# Fitting a helical minibinder to an acidic edge of ribosomal protein uL6

A surface that mixes charges with small nonpolar patches poses an awkward problem: a binder must repay the cost of stripping water from each charged group it covers. The site on bacterial large ribosomal subunit protein uL6 was of this kind, with carboxylates, threonines and isoleucines along its strands and arginines nearby. All structures and changes in binding described here were computed, not measured.

Target sequence: MSRIGRKPVQIPAGVEVTVNGNTCVVKGPKGTLQQDFHENITVTVEENEVIVDRANDERESRAQHGLTRALIQNMVTGVSEGFTKSLELAGVGYRVQLKGTSLDFSLGYSHPVVVEAPVGITFEVPDNTHINVKGINKQQVGQIAAEIRAKRPPEPYKGKGIHYVGEHIRRKLGKAAK

Starting binder, 68 residues: SEENERETARLVSLMREIAEVFRQAGWPKENLRRRLERFIRRRRARGAAPEVIRRLYEAKARLVEEYQ

This is the structural model for those sequences.
């Protein structure tokens, strides 16, 4: 059967990949990441490519193969380009500002909501209704963006709250109209 | 040529490293055979000289034969 799923991960200039046993370490201009992988996977480095192989064609091995390749690709991209997840506030009076390294939200509660940037995350606030969550670890960027969204998720009637830029929000209309 | 000989030595060294990784992982001989075949075919697709490719196949045969 074809080995199409074995497409190598390209190593861009300035990025170094080292494999020690079942740990892959990826170093680049923006930092260093590492990932352990399952024993049914091997990772080898050939010049400017990373090759991910699986021990057999069993379901778990195929799943781990795809996962490992994806995680290594994300590490390479993260340490070279970085990741950004953008959010938007919708609703009158909802706003955000950057205070130091933290986000300070007004979301209609009786108190402000503060979100601190964990190690590896940088917040940008281009205007008082937009947030960029930036970092080299794709999973961490996604997790922090989701935690921010959860502070006031978009509601279905007017769409008020925090949503990802480009997110489709299912809206409802009242039944009073006919 | 000297350039081809240097390239062959470098590529065979990589093939030995791959075999060692597979040996340490305890993978079957057939896994190594397929992996080294893919290695060589990728080099051929990138324009490696026929002389280099022939020597890589000779190295593959030896590495697979001596593999646990």
């Amino acid at each position: 059967m074809s080995r199409i799923g074995r497409k190598p991960v390209q190593i861009p200039a300035g990025v170094e990949v080292t494999v020690n046993g079942n740990t892959c370490v990826v170093k680049g201009p923006k930092g260093t990441l590492q990932q352990d992988f399952h024993e049914n996977i091997t990772v080898t480095v050939e010049e400017n490519e990373v090759i991910v192989d699986r021990a057999n064609d069993e379901r778990e091995s195929r799943a781990q193969h795809g996962l490992t390749r994806a995680l290594i690709q994300n590490m390479v991209t993260g340490v070279s380009e970085g990741f950004t997840k953008s959010l938007e506030l919708a609703g009158v009076g909802y706003r955000v500002q950057l205070k130091g390294t933290s986000l300070d939200f007004s979301l209609g509660y009786s108190h402000p909501v503060v979100v601190e940037a964990p190690v590896g995350i940088t917040f940008e606030v281009p205007d008082n209704t937009h947030i960029n969550v930036k970092g080299i670890n794709k999973q961490q960027v996604g997790q922090i963006a989701a935690e921010i969204r959860a502070k006031r998720p978009p509601e279905p009637y007017k769409g008020k709250g925090i949503h990802y830029v480009g997110e489709h929000i299912r809206r409802k209309l009242g039944k009073a109209a006919k | 040529s000297e350039e081809n000989e240097r390239e062959t030595a470098r590529l065979v060294s990589l093939m030995r490293e791959i075999a060692e990784v597979f040996r340490q992982a305890g993978w079957p001989k057939e896994n190594l055979r397929r992996r080294l075949e893919r290695f060589i075919r990728r080099r051929r697709a990138r324009g490696a000289a026929p002389e280099v490719i022939r020597r890589l196949y000779e190295a593959k045969a030896r590495l697979v034969e001596e593999y646990q």

In the starting model, the binder's second helix presented a row of arginines to target E46, E47, E49 and D53. Binder V21 and F22 in the first helix, and W27 in the following loop, rested against the target's strands.

## Trial 1: R38W

The R38W variant was predicted to be beneficial and became the running best. In the binder's second helix, R38 had formed a salt bridge with target D53 but sat close to the like charges of R3 and R6. Tryptophan instead lay against target I4, G5, P8 and I51. Relief of repulsion and new nonpolar contact probably outweighed the loss of that bridge and another between binder R42 and target E46.

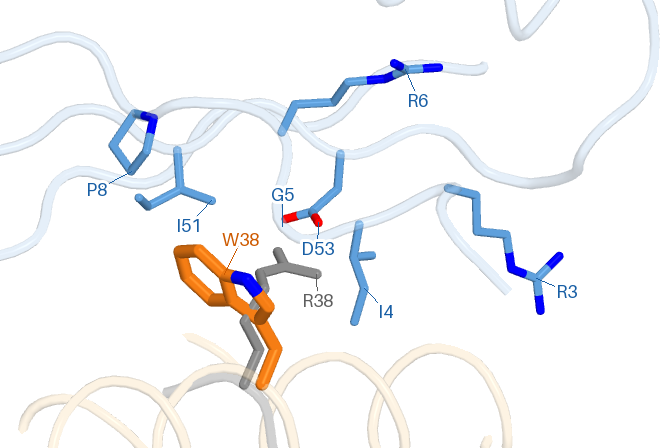
R38W, with the old side chain gray, the new one orange, and target residues including R3, I4, R6, P8, I51 and D53 blue. Here and below, any dashes link polar atoms that lie close in one sampled model; the text follows the consensus of the predictions, so the two can differ.

## Trial 2: W27Y

Judged against the running best, W27Y diminished predicted binding and was dropped. The loop tryptophan had covered target N40 to T42 and D53 to A55. Tyrosine made hydrogen bonds to the backbone there and to T42, but packed less broadly, and binder W38 lost target I4. The new bonds may not have repaid the cost of desolvating a hydroxyl.

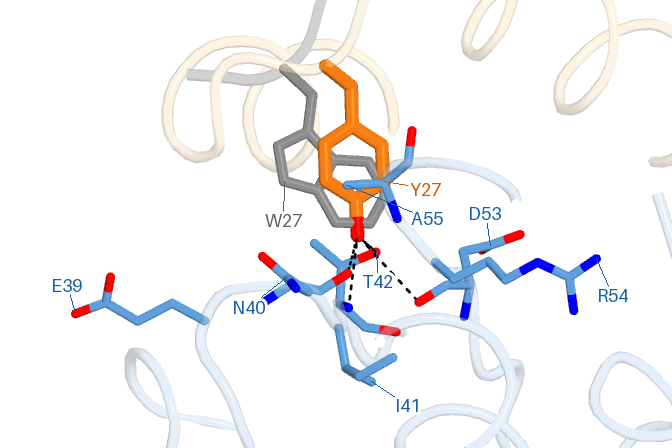
W27Y beside target N40, I41, T42, D53, R54 and A55.

## Trial 3: F22H+R35F

The sequence containing F22H+R35F was predicted to bind far more loosely and was discarded. Binder F22 had rested on target D53, while R35, in the second helix, had bridged target E46 and D53, hydrogen-bonded to T44 and touched I4 and I51. The variant could not be placed reliably. Losing the arginine's network was a plausible cause, although this trial alone could not separate the mutations.

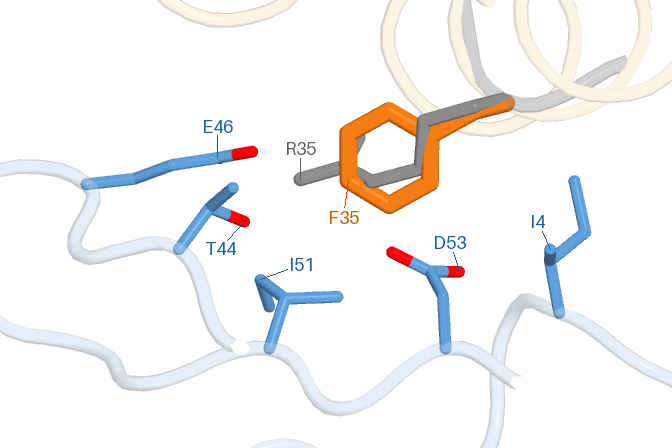
R35F laid onto the earlier design's pose, with target I4, T44, E46, I51 and D53.

## Trial 4: L14H+I18M

With L14H+I18M, recognition of the target was expected to deteriorate, so neither first-helix mutation was kept. Binder L14 had only grazed target E47, whereas histidine lay against E46 and E47. Methionine at position 18 brushed target E46 as lightly as isoleucine had. These contacts did not explain the decline.

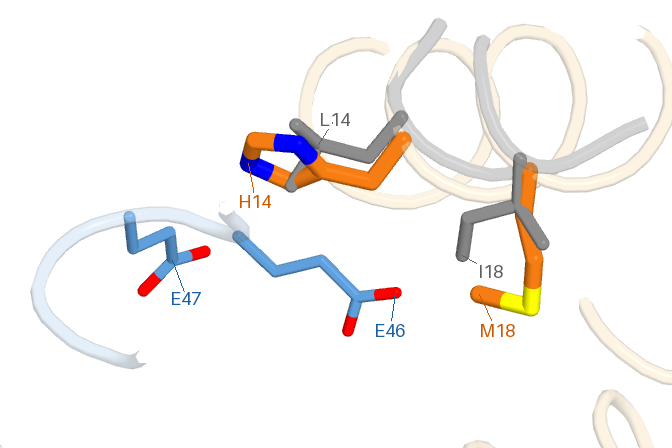
L14H+I18M near target E46 and E47.

## Trial 5: R35F

Modelling estimated that R35F alone greatly diminished binding, and the running best stood. Again no dependable arrangement emerged, this time with binder F22 intact. Phenylalanine could offer nonpolar surface to target I4 and I51, but neither charge for E46 and D53 nor a hydrogen bond for T44, which probably accounted for the loss.

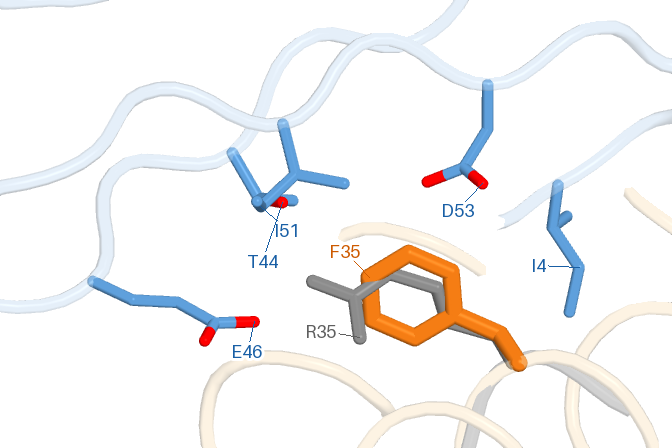
R35F superimposed on the earlier design's pose, among target I4, T44, E46, I51 and D53.

## Trial 6: R10N+R35K

Variant R10N+R35K had far lower predicted affinity than the running best and was set aside. In the first helix, asparagine gave up the salt bridge from binder R10 to target E47. Lysine at 35 still paired with target E46 and D53 but lost T44, I4 and I51. Elsewhere, binder W38 shifted from target I4 to R6, binder I18 met target E46, and binder R43 paired with target E47. Charge alone may have been insufficient at 35, but R10N could equally have been responsible.

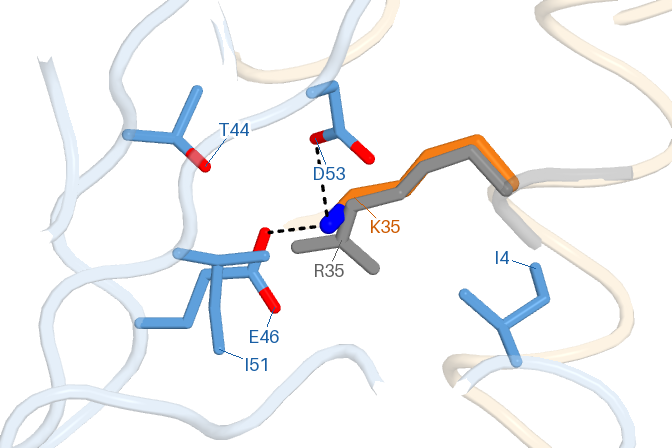
R35K with target I4, T44, E46, I51 and D53.

## Trial 7: N31R

The computed verdict on N31R was favorable, and it joined R38W in the running best. Early in the second helix, asparagine had hydrogen-bonded to target R3 and the backbone of A55. Arginine instead formed a salt bridge with target D53, bonded to the backbone of R54 and leaned on I4. A long, positive hydrogen-bond donor appeared to suit this mix of carboxylate and exposed backbone.

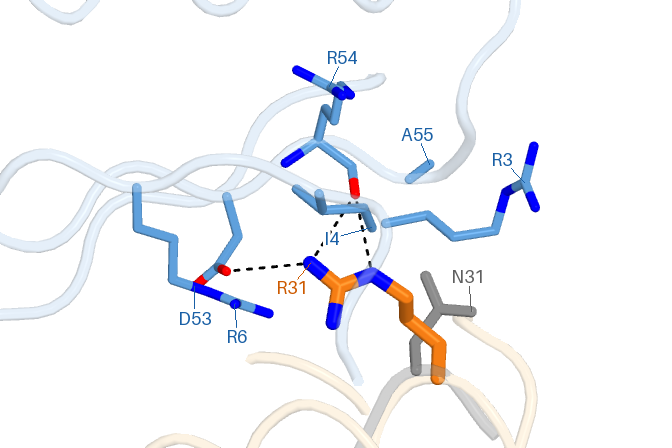
N31R among target R3, I4, R6, D53, R54 and A55.

## Trial 8: R43E

Compared with the running best, R43E sharply reduced predicted binding and was not retained. Binder R43, in the second helix, had paired with target E46 and E47. Glutamate presumably turned that attraction into repulsion, and the binder's position became uncertain.

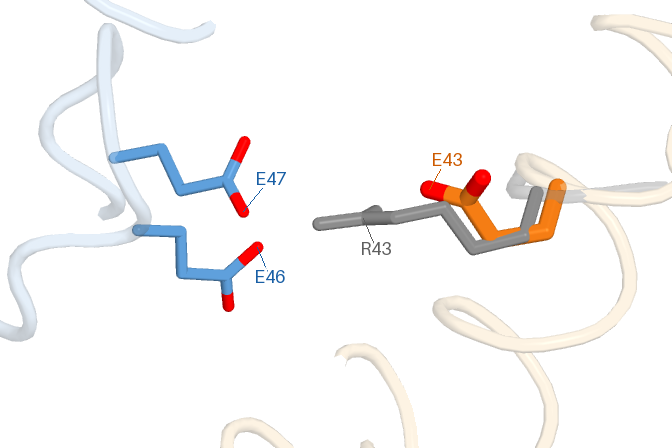
R43E beside target E46 and E47.

## Trial 9: A48V

The sequence containing A48V was predicted to bind about as tightly as before, so alanine stayed. Neither side chain at this binder loop position made lasting contact with the target, which probably explained the indifference. Binder R31 slipped off target I4 at no evident cost.

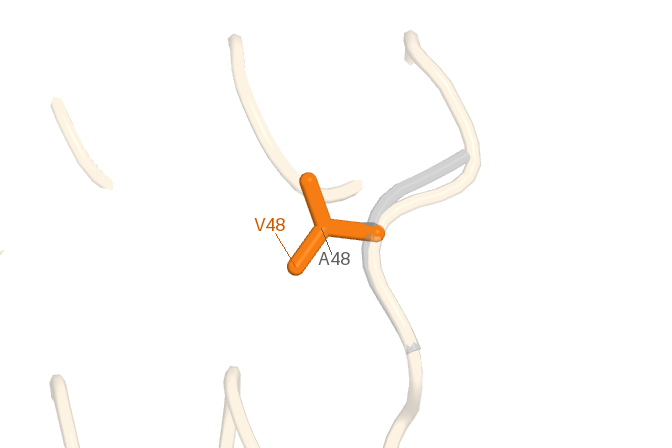
A48V, with no target residue close enough to be drawn.

## Trial 10: R31M

With R31M in place, recognition was expected to deteriorate greatly, and arginine was kept. Methionine only skimmed target R54 and A55, giving up the D53 salt bridge, the backbone hydrogen bond and the contact with I4. Length and flexibility were apparently no substitute for a charged, hydrogen-bonding tip.

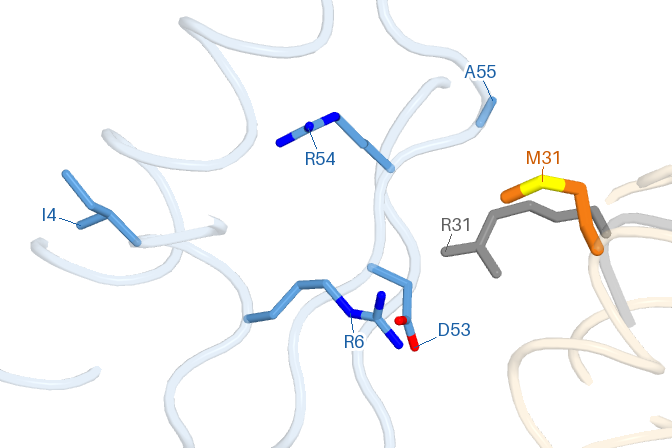
R31M with target I4, R6, D53, R54 and A55.

## Trial 11: R46Q

Modelling indicated that R46Q weakened binding substantially, and it was rejected. Binder R46, at the end of the second helix, had formed a salt bridge with target E49, whereas glutamine found no stable partner. The result suggested that even this outlying position needed arginine's charge or reach.

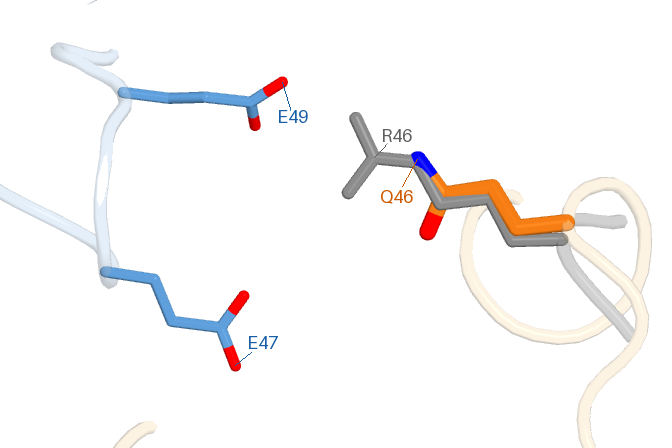
R46Q near target E47 and E49.

## Trial 12: R10K+R42Y

For R10K+R42Y, computed affinity fell far below that of the running best, which was retained. Lysine at 10 preserved the salt bridge to target E47. Tyrosine at 42, in the second helix, stayed against target P8 but replaced a salt bridge to E49 with packing and a hydrogen bond. Binder R31 also left target I4 and D53 and bonded to the backbone of A55. The lost charge at 42 was a reasonable suspect, though neither mutation was tested alone.

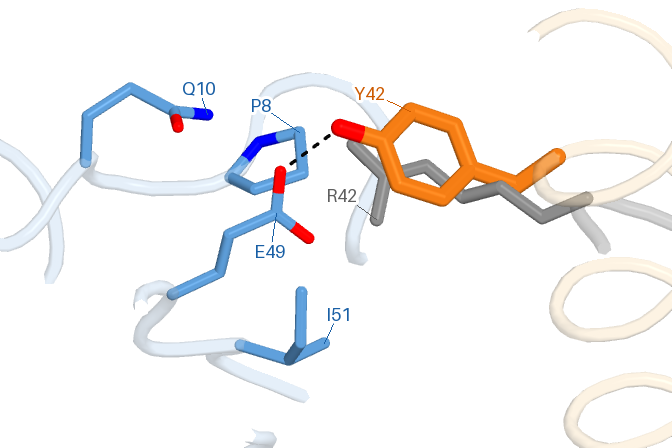
R42Y beside target P8, Q10, E49 and I51.

## Trial 13: R31D

The R31D variant was predicted to be strongly detrimental and went no further. No trustworthy complex was obtained. Where arginine had engaged target D53 and the backbone of R54, a short carboxylate could donate no hydrogen bond and would probably repel D53.

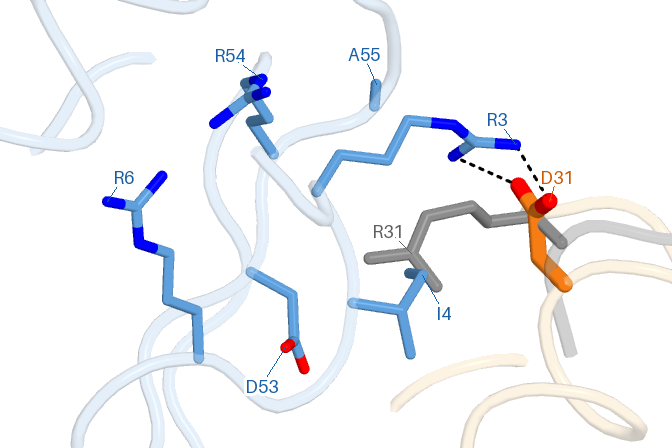
R31D among target R3, I4, R6, D53, R54 and A55.

## Trial 14: F39H

Against the running best, F39H gave much poorer predicted binding and was dropped. Binder F39, in the second helix, had lain against target E46, and with histidine the complex was poorly defined. The larger, less polar ring may have been needed to support the neighboring salt bridges or the binder's own fold, but the contacts did not settle this.

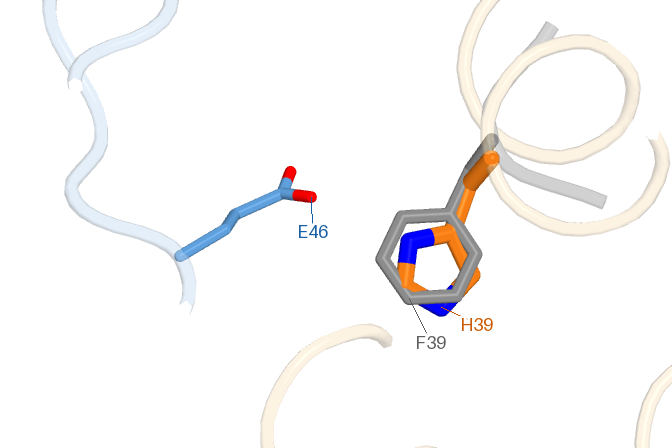
F39H next to target E46.

## Trial 15: R34W+W38L

The sequence containing R34W+W38L was modelled as binding far more loosely and was discarded. In the running best, second-helix residues R34 and W38 had touched target I4 and I51, respectively. Neither replacement held a steady contact, and binder R31 moved from target I4 and D53 toward R54, A55 and N56. Leucine may have been too small to reach the nonpolar patch, although the effect of R34W could not be separated.

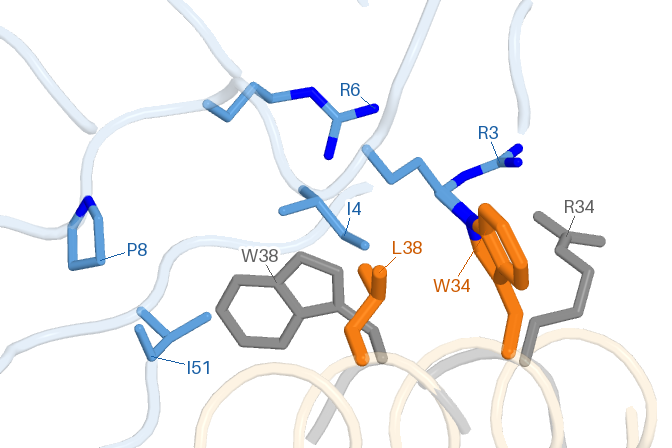
R34W+W38L with target R3, I4, R6, P8 and I51.

## Trial 16: E17H+W27F

With E17H+W27F, recognition was expected to improve, and both mutations entered the running best. Position 17, in the first helix, had no lasting target contact before or after. Phenylalanine at 27 covered the same target residues as tryptophan. Binder R31 gave up target I4, D53 and its bond to the R54 backbone, settling against A55 and N56 near the like charge of R54.

A wholly nonpolar ring may have fitted better than tryptophan or tyrosine, or removing a glutamate may have eased approach to an acidic surface. Neither mutation could be credited alone.

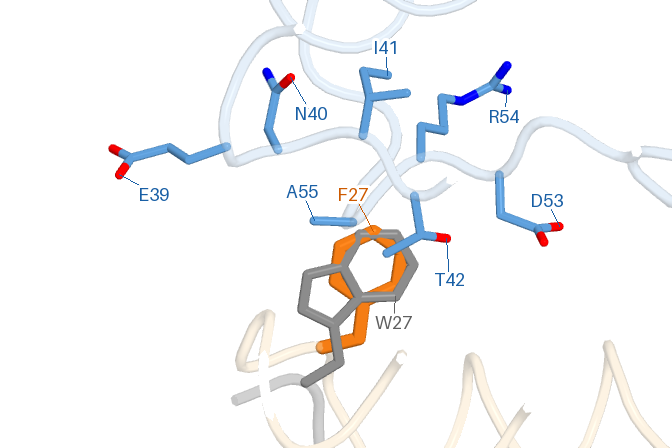
W27F beside target N40, I41, T42, D53, R54 and A55.

## Trial 17: R35E

Modelling estimated that R35E severely diminished binding, and arginine remained. Binder R35 had paired with target E46 and D53, hydrogen-bonded to T44 and rested on I51. The variant had no well-defined placement, plausibly because it would have put a negative charge between target carboxylates.

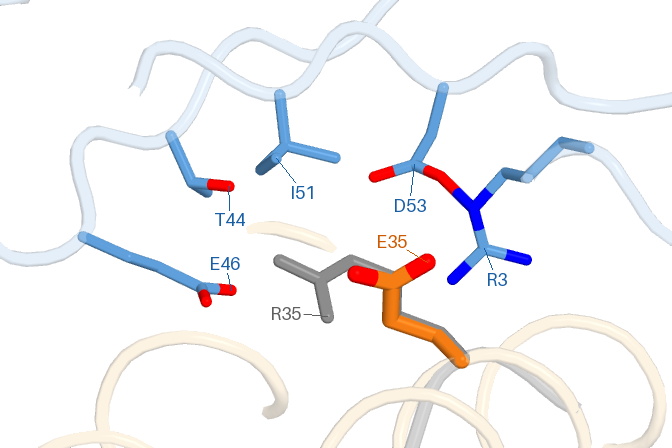
R35E laid onto the earlier design's pose, with target R3, T44, E46, I51 and D53.

## The resulting design and the target's preferences

The best design overall carried E17H+W27F+N31R+R38W. It was predicted to bind far better than the start, with a confidently modelled interface.

Final sequence: SEENERETARLVSLMRHIAEVFRQAGFPKERLRRRLEWFIRRRRARGAAPEVIRRLYEAKARLVEEYQ

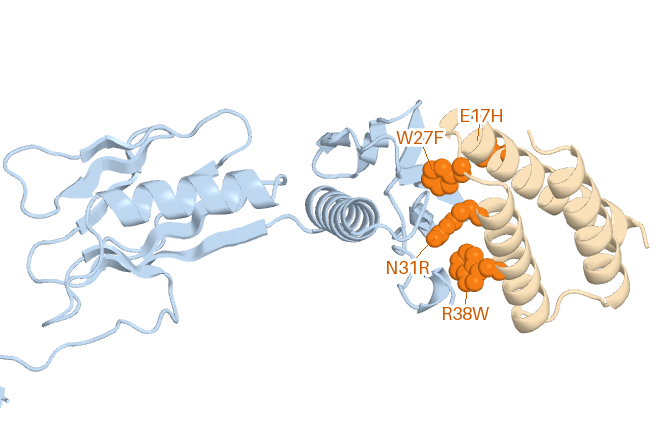
The whole final complex, with the target pale blue, the binder pale orange and the side chains that differ from the start as orange spheres.

The predictions favored arginines along the binder's second helix. In the final model, R35 engaged target T44, E46 and D53, while R42, R43 and R46 shared the acidic stretch of E46, E47 and E49, joined by R10 from the first helix. Binder R31 now paired with target D57 and bonded to the backbone of A55, suggesting that its charge and reach mattered more than any single partner.

Among these charges, the predictions favored aromatic packing: binder W38 over target I4, P8 and I51, binder F39 against target E46, and binder F27, assessed only together with H17, across the surface around target T42 and A55. They disfavored acidic residues at binder positions 31, 35 and 43, the neutral replacements tried at 31, 35 and 46, and the polar rings of tyrosine at 27 and histidine at 39.